# Replacements in an antibody Fv against a stress-response A/B barrel protein

The starting design was an antibody Fv that sat, in its modeled complex, with its heavy-chain loops against a mostly helical surface of a stress-response A/B barrel domain-containing protein from Tremellomycetes. All complexes here were computed, and the binding outcomes drawn from them were predictions, not measurements.

Target sequence: MNPVTHIVSFKFNAKASADDQAGLYRALLNLKDACKKDGKPYILSAKGGRQISKEPFHHDMQIGFILEFASSEDLDYYCDHDEAHQAFIKEWAVPERGICDGVVVLDFEEGWKGA

Starting design: VH: EVQLLESGGGLVQPGGSLRLSCAASGFVMWPHGVSWVRQAPGKGLEWVSAIIGDGDETYYADSVKGRFTISRDNSKNTLYLQMNSLRDEDTAVYYCAKLSVRGRRYRLADWGQGTLVTVSS VL: DIQMTQSPSSLSASVGDRVTITCQASQDIDDNLNWYQQRPGKAPKLLIFEADELYTGVPSRFSGSGSGTDFTFTISSLQPEDIATYYCQQTYEFPWTFGQGTKLEIK

Binder residues are marked VH or VL and numbered sequentially along each chain, not by an antibody scheme.

CDR-H1 covered a largely nonpolar patch. VH V28 rested against target I89 and K90 and made a backbone hydrogen bond to target Q86, VH W30 lay over target A93, V94 and P95, and VH P31 met target I89. CDR-H3 faced an acidic stretch, where VH K98 formed a salt bridge and VH S100 a hydrogen bond with target D80. VH R102 and VH R107 formed salt bridges with target D76, and VH R102 also hydrogen-bonded to target S72. In the framework, VH S75 touched target E96 and made a backbone hydrogen bond to it.

Each step was compared with the parent sequence, the best design up to that point.

## Step 1: VH K98R and VL N32Y

Together, VH K98R in CDR-H3 and VL N32Y in CDR-L1 were predicted to improve binding, and both entered the parent sequence. The lysine's salt bridge with target D80 gave way to an arginine that lay against that aspartate and hydrogen-bonded to its backbone. Arginine's longer reach and flat, donor-rich tip may have suited this spot. VL position 32 had no lasting target contact before or after, and VL E53 came near the like-charged target E73. The share of each replacement in the gain was not separated.

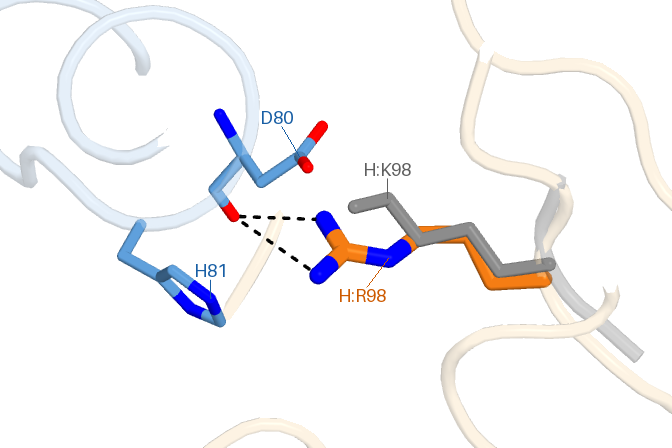
VH K98R beside target D80 and H81, with the old side chain in gray, the new one in orange and target residues in blue. The close-ups each come from a single predicted structure, whose polar contacts are dashed; the discussion ignores those that don't recur across predictions.

## Step 2: VH R102E

VH R102E in CDR-H3 was predicted to impair binding severely and was dropped. The arginine had formed a salt bridge with target D76, whereas the glutamate variant could not be placed reliably on the target. Reversing the charge probably turned attraction to this acidic stretch into repulsion.

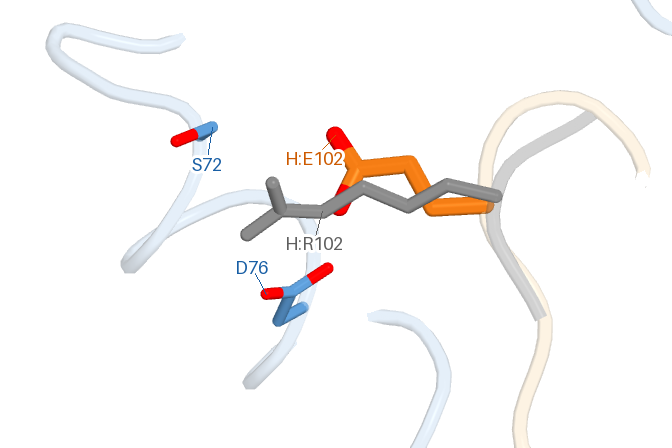
VH R102E laid onto the parent's pose, with target S72 and D76.

## Step 3: VH R102W

The replacement VH R102W was predicted to impair binding greatly, so the arginine stayed. No dependable pose emerged for the variant. Tryptophan is large but neutral and cannot form a salt bridge with target D76. Taken with the glutamate result, this suggested that the position needed a positive charge, and that merely avoiding a negative one was not enough.

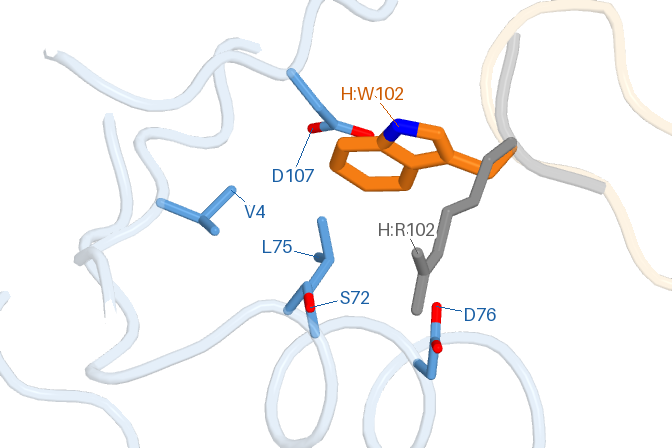
VH R102W laid onto the parent's pose, among target V4, S72, L75, D76 and D107.

## Step 4: VH D110E and VL F94P

Combining VH D110E in CDR-H3 with VL F94P in CDR-L3 was predicted to improve binding, and the pair was carried forward. VH D110 had made no stable target contact, while the glutamate, longer by a methylene, just reached target H81. VL position 94 stayed out of steady contact. Elsewhere, VH S75 gained packing against target E96 and VH V28 lost packing against target Q86. These small shifts did not clearly explain the gain or assign it to either replacement.

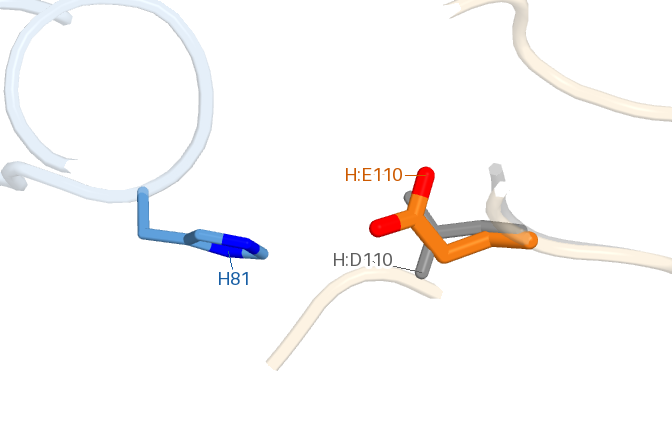
VH D110E near target H81.

## Step 5: VH S100K and VH E110S

The CDR-H3 replacements VH S100K and VH E110S were predicted to impair binding sharply, and neither was kept. In the parent, VH S100 had hydrogen-bonded to target D80 and VH E110 had grazed target H81; the variant had no well-defined placement. A lysine might seem a natural partner for an aspartate, but it may have been too long for a space that fitted serine. Loss of the glutamate could also have contributed.

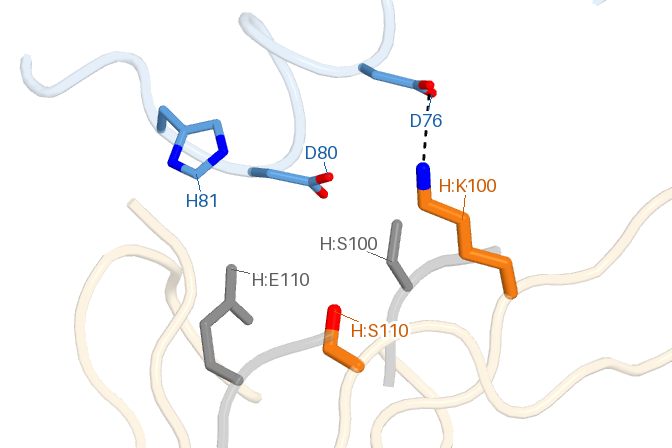
VH S100K and VH E110S with target D76, D80 and H81.

## Step 6: VH V28N and VH W30Y

In CDR-H1, VH V28N with VH W30Y was predicted to impair binding heavily, leaving the parent sequence unchanged. The valine had lain against target I89 and K90, with a backbone hydrogen bond to target Q86, and the tryptophan had spanned target I89, A93, V94 and P95. The variant yielded no trustworthy pose. A polar asparagine and a smaller aromatic ring would plausibly cover this nonpolar patch less well, although neither was tried alone.

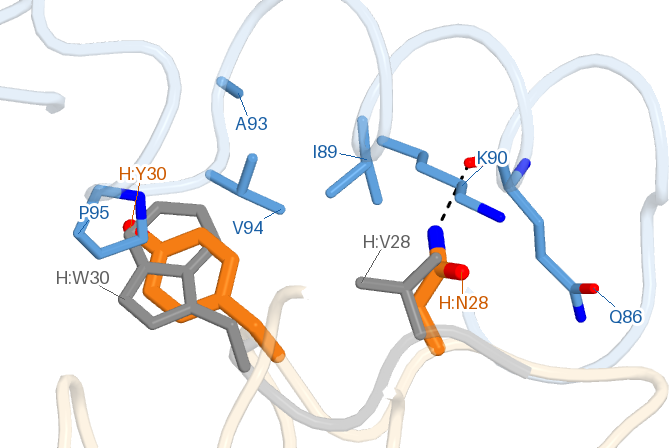
VH V28N and VH W30Y with target Q86, I89, K90, A93, V94 and P95.

## Step 7: VH V34F

VH V34F in CDR-H1 was predicted to improve binding greatly and became part of the parent sequence. Neither valine nor phenylalanine made a persistent contact with the target. Elsewhere, VH R102 began to pack against target S72, while VH S75 lost both its hydrogen bond and its packing with target E96. Direct contacts did not account for so large a gain. The bigger side chain may have filled space within VH and adjusted how the binding loops were presented.

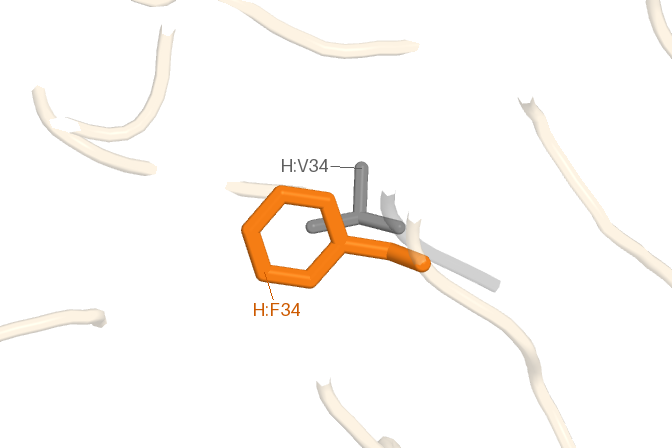
VH V34F, with no target residue close enough to be drawn.

## Step 8: VH H32P and VL F49P

VH H32P in CDR-H1, paired with VL F49P in the framework, was predicted to impair binding severely and was not retained. The histidine had lightly touched target C79, D80 and Q86, and the phenylalanine had brushed target D76. Neither proline kept a steady contact, and the pose shifted.

VH E110 gained a hydrogen bond to target H81, and VL Y55 settled against target D76 and hydrogen-bonded to target D80. However, VH P31 lost its packing with target I89, as did VH R102 with target S72. Proline restricts the backbone and removes an amide hydrogen, so either replacement could have distorted the binding surface more than the new contacts could offset.

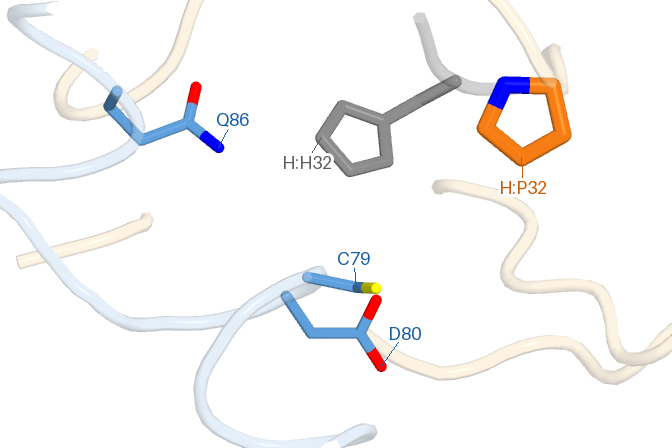
VH H32P beside target C79, D80 and Q86.

## Step 9: VH H32G and VH R107N

Introducing VH H32G and VH R107N was predicted to impair binding by a wide margin, and both were discarded. Glycine gave up the histidine's light contacts with target C79, D80 and Q86, and asparagine lost the CDR-H3 arginine's salt bridge to target D76. VH F27 gained packing with target Q86 and VL Y55 a hydrogen bond to target H81, but VH P31 and VH R102 again lost their packing with target I89 and S72, respectively.

The missing salt bridge was a likely cost. Because both replacements of VH H32 came with the same packing losses, the histidine may also have helped seat the loops, though it was never changed alone.

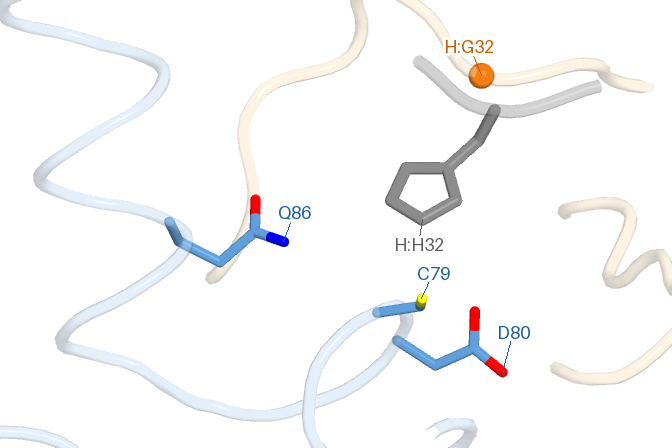
VH H32G beside target C79, D80 and Q86.

## Step 10: VH R98M and VH R102Y

The pair VH R98M and VH R102Y was predicted to impair binding drastically, so the parent sequence stood. VH R98 had lain against target D80 and bonded to its backbone, while VH R102 had packed against target S72 and D76 and formed a salt bridge with the latter. The variant could not be positioned with any certainty. Removing both positive charges probably left CDR-H3 poorly matched to the acidic surface.

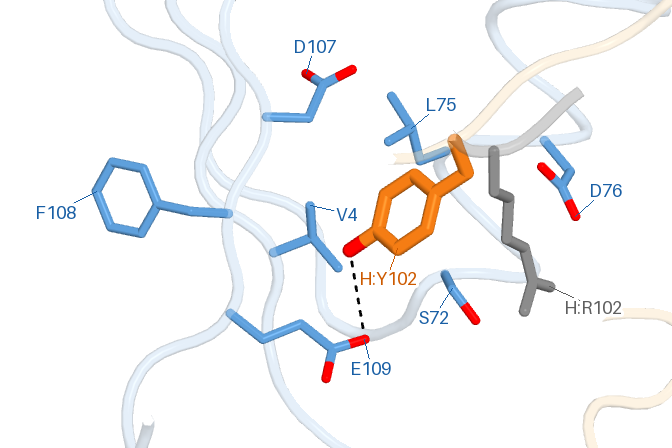
VH R102Y among target residues including S72, L75, D76 and D107.

## Step 11: VH R98K and VL P94F

VH R98K and VL P94F, both returns to starting residues, were predicted to impair binding and were not adopted. Lysine recovered its salt bridge with target D80 but gave up the arginine's packing and its hydrogen bond to the target backbone. VL position 94 again had no stable contact. The result fitted a preference for arginine at VH 98, but an indirect contribution from VL P94 remained possible.

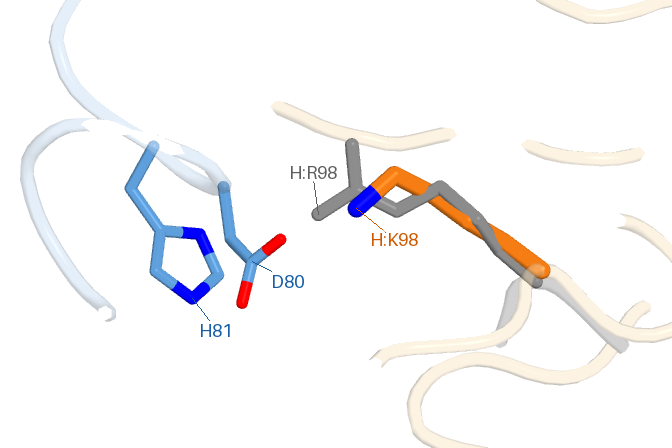
VH R98K with target D80 and H81.

## Step 12: VH R107Y

On its own, VH R107Y was predicted to impair binding strongly, and the arginine was retained. The salt bridge with target D76 was reduced to a glancing touch from the tyrosine, and VH R102 no longer packed against target S72. As with asparagine in step 9, a neutral side chain apparently could not stand in for the charge pair.

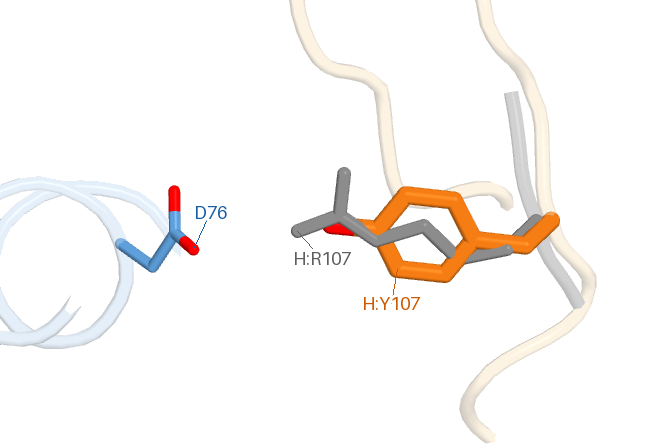
VH R107Y next to target D76.

## Step 13: VH R98K and VL Y32N

Reversing the first step with VH R98K and VL Y32N was predicted to impair binding, and the parent sequence was kept. Once more, a lysine salt bridge to target D80 replaced the arginine's packing and backbone hydrogen bond, while VL position 32 made no regular contact either way. Arginine was on the favored side of every comparison with lysine, making VH 98 the simplest explanation, but a VL replacement accompanied it each time.

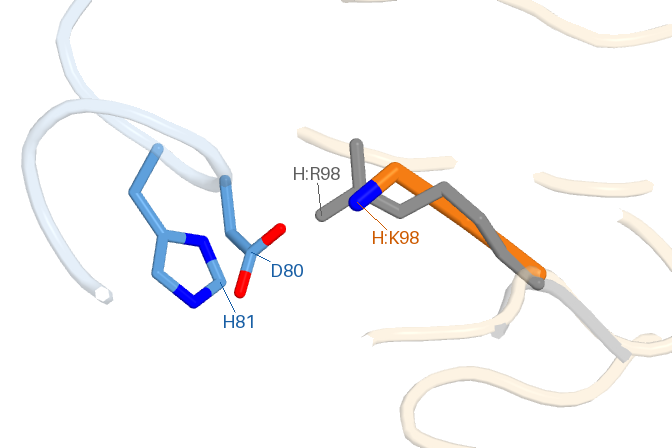
VH R98K beside target D80 and H81.

## Step 14: VH S100P and VH V101A

The neighboring CDR-H3 replacements VH S100P and VH V101A were predicted to impair binding severely and were set aside. The serine had hydrogen-bonded to target D80 and the valine had only skimmed target D76; no reliable pose was found for the variant. Proline lacks the serine hydroxyl and may also have bent the loop carrying the arginines. The alanine's part could not be separated out.

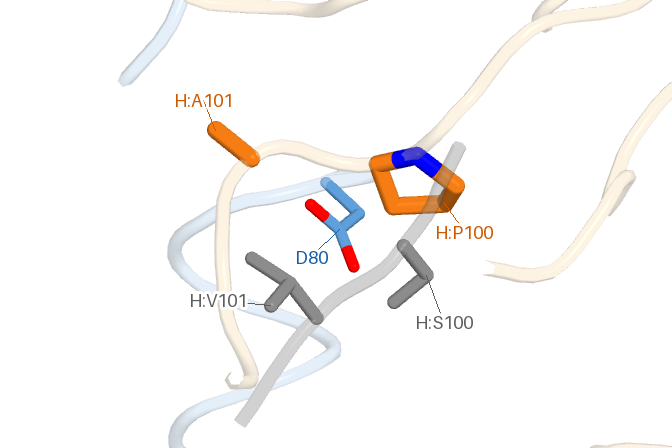
VH S100P and VH V101A near target D80.

## Step 15: VH R98W

The single replacement VH R98W was predicted to impair binding greatly and was not carried forward. Tryptophan still lay against target D80, but the hydrogen bond to that residue's backbone disappeared along with the positive charge. Packing alone therefore seemed insufficient at this position.

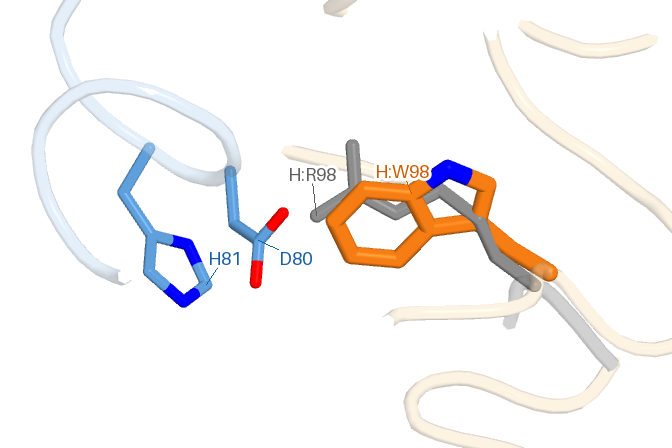
VH R98W with target D80 and H81.

## Step 16: VH F27Y and VH S100N

VH F27Y in CDR-H1 and VH S100N in CDR-H3 were together predicted to impair binding sharply, and neither was kept. Tyrosine packed against target Q86, which the phenylalanine had hardly reached. Asparagine preserved a hydrogen bond to target D80 and added packing there. These contacts did not explain the loss. Crowding or loop strain at VH 100 would fit the lysine and proline variants too, but the tyrosine could equally have been responsible.

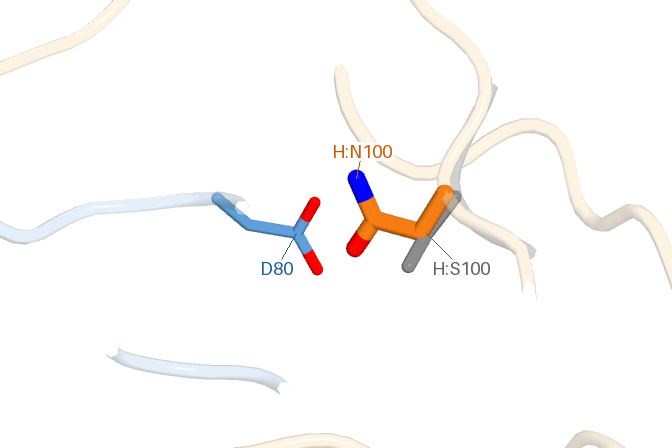
VH S100N next to target D80.

## The final design

The best design was the one reached in step 7, carrying VH V34F, K98R and D110E with VL N32Y and F94P. These replacements were predicted to improve binding greatly over the start, and the interface was modeled with confidence.

Final design: VH: EVQLLESGGGLVQPGGSLRLSCAASGFVMWPHGFSWVRQAPGKGLEWVSAIIGDGDETYYADSVKGRFTISRDNSKNTLYLQMNSLRDEDTAVYYCARLSVRGRRYRLAEWGQGTLVTVSS VL: DIQMTQSPSSLSASVGDRVTITCQASQDIDDYLNWYQQRPGKAPKLLIFEADELYTGVPSRFSGSGSGTDFTFTISSLQPEDIATYYCQQTYEPPWTFGQGTKLEIK

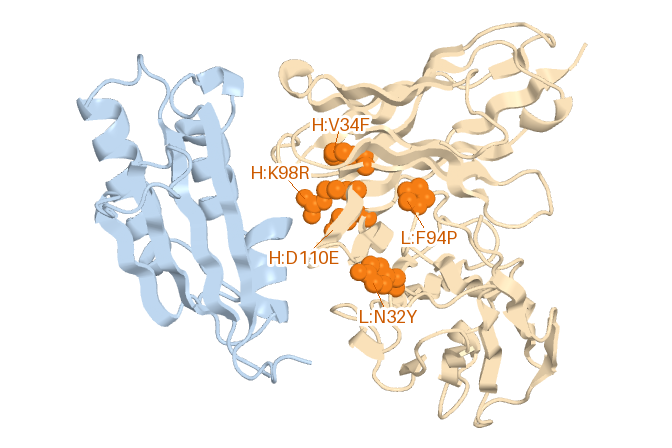
The whole final complex, with the target in pale blue, the binder in pale orange and side chains that differ from the start as orange spheres.

## What the predictions favored for this target

The predictions favored a positively charged CDR-H3 against the target's acidic helix. That meant arginines at VH 102 and 107 for target D76, and an arginine at VH 98 with a small hydrogen-bonding serine at VH 100 for target D80. Alongside it, the nonpolar VH V28, W30 and P31 covered the patch from target I89 to P95. Phenylalanine at VH 34 was strongly favored without steady target contact, so positions behind the binding loops also mattered. VH E110, VL Y32 and VL P94 were supported only as members of pairs.

The clearest things to avoid were acidic or neutral aromatic residues in place of the interface arginines. Paired replacements also argued against larger residues or proline at VH 100, a more polar CDR-H1 patch, and proline or glycine at VH 32. Additional contacts did not by themselves mean better predicted binding.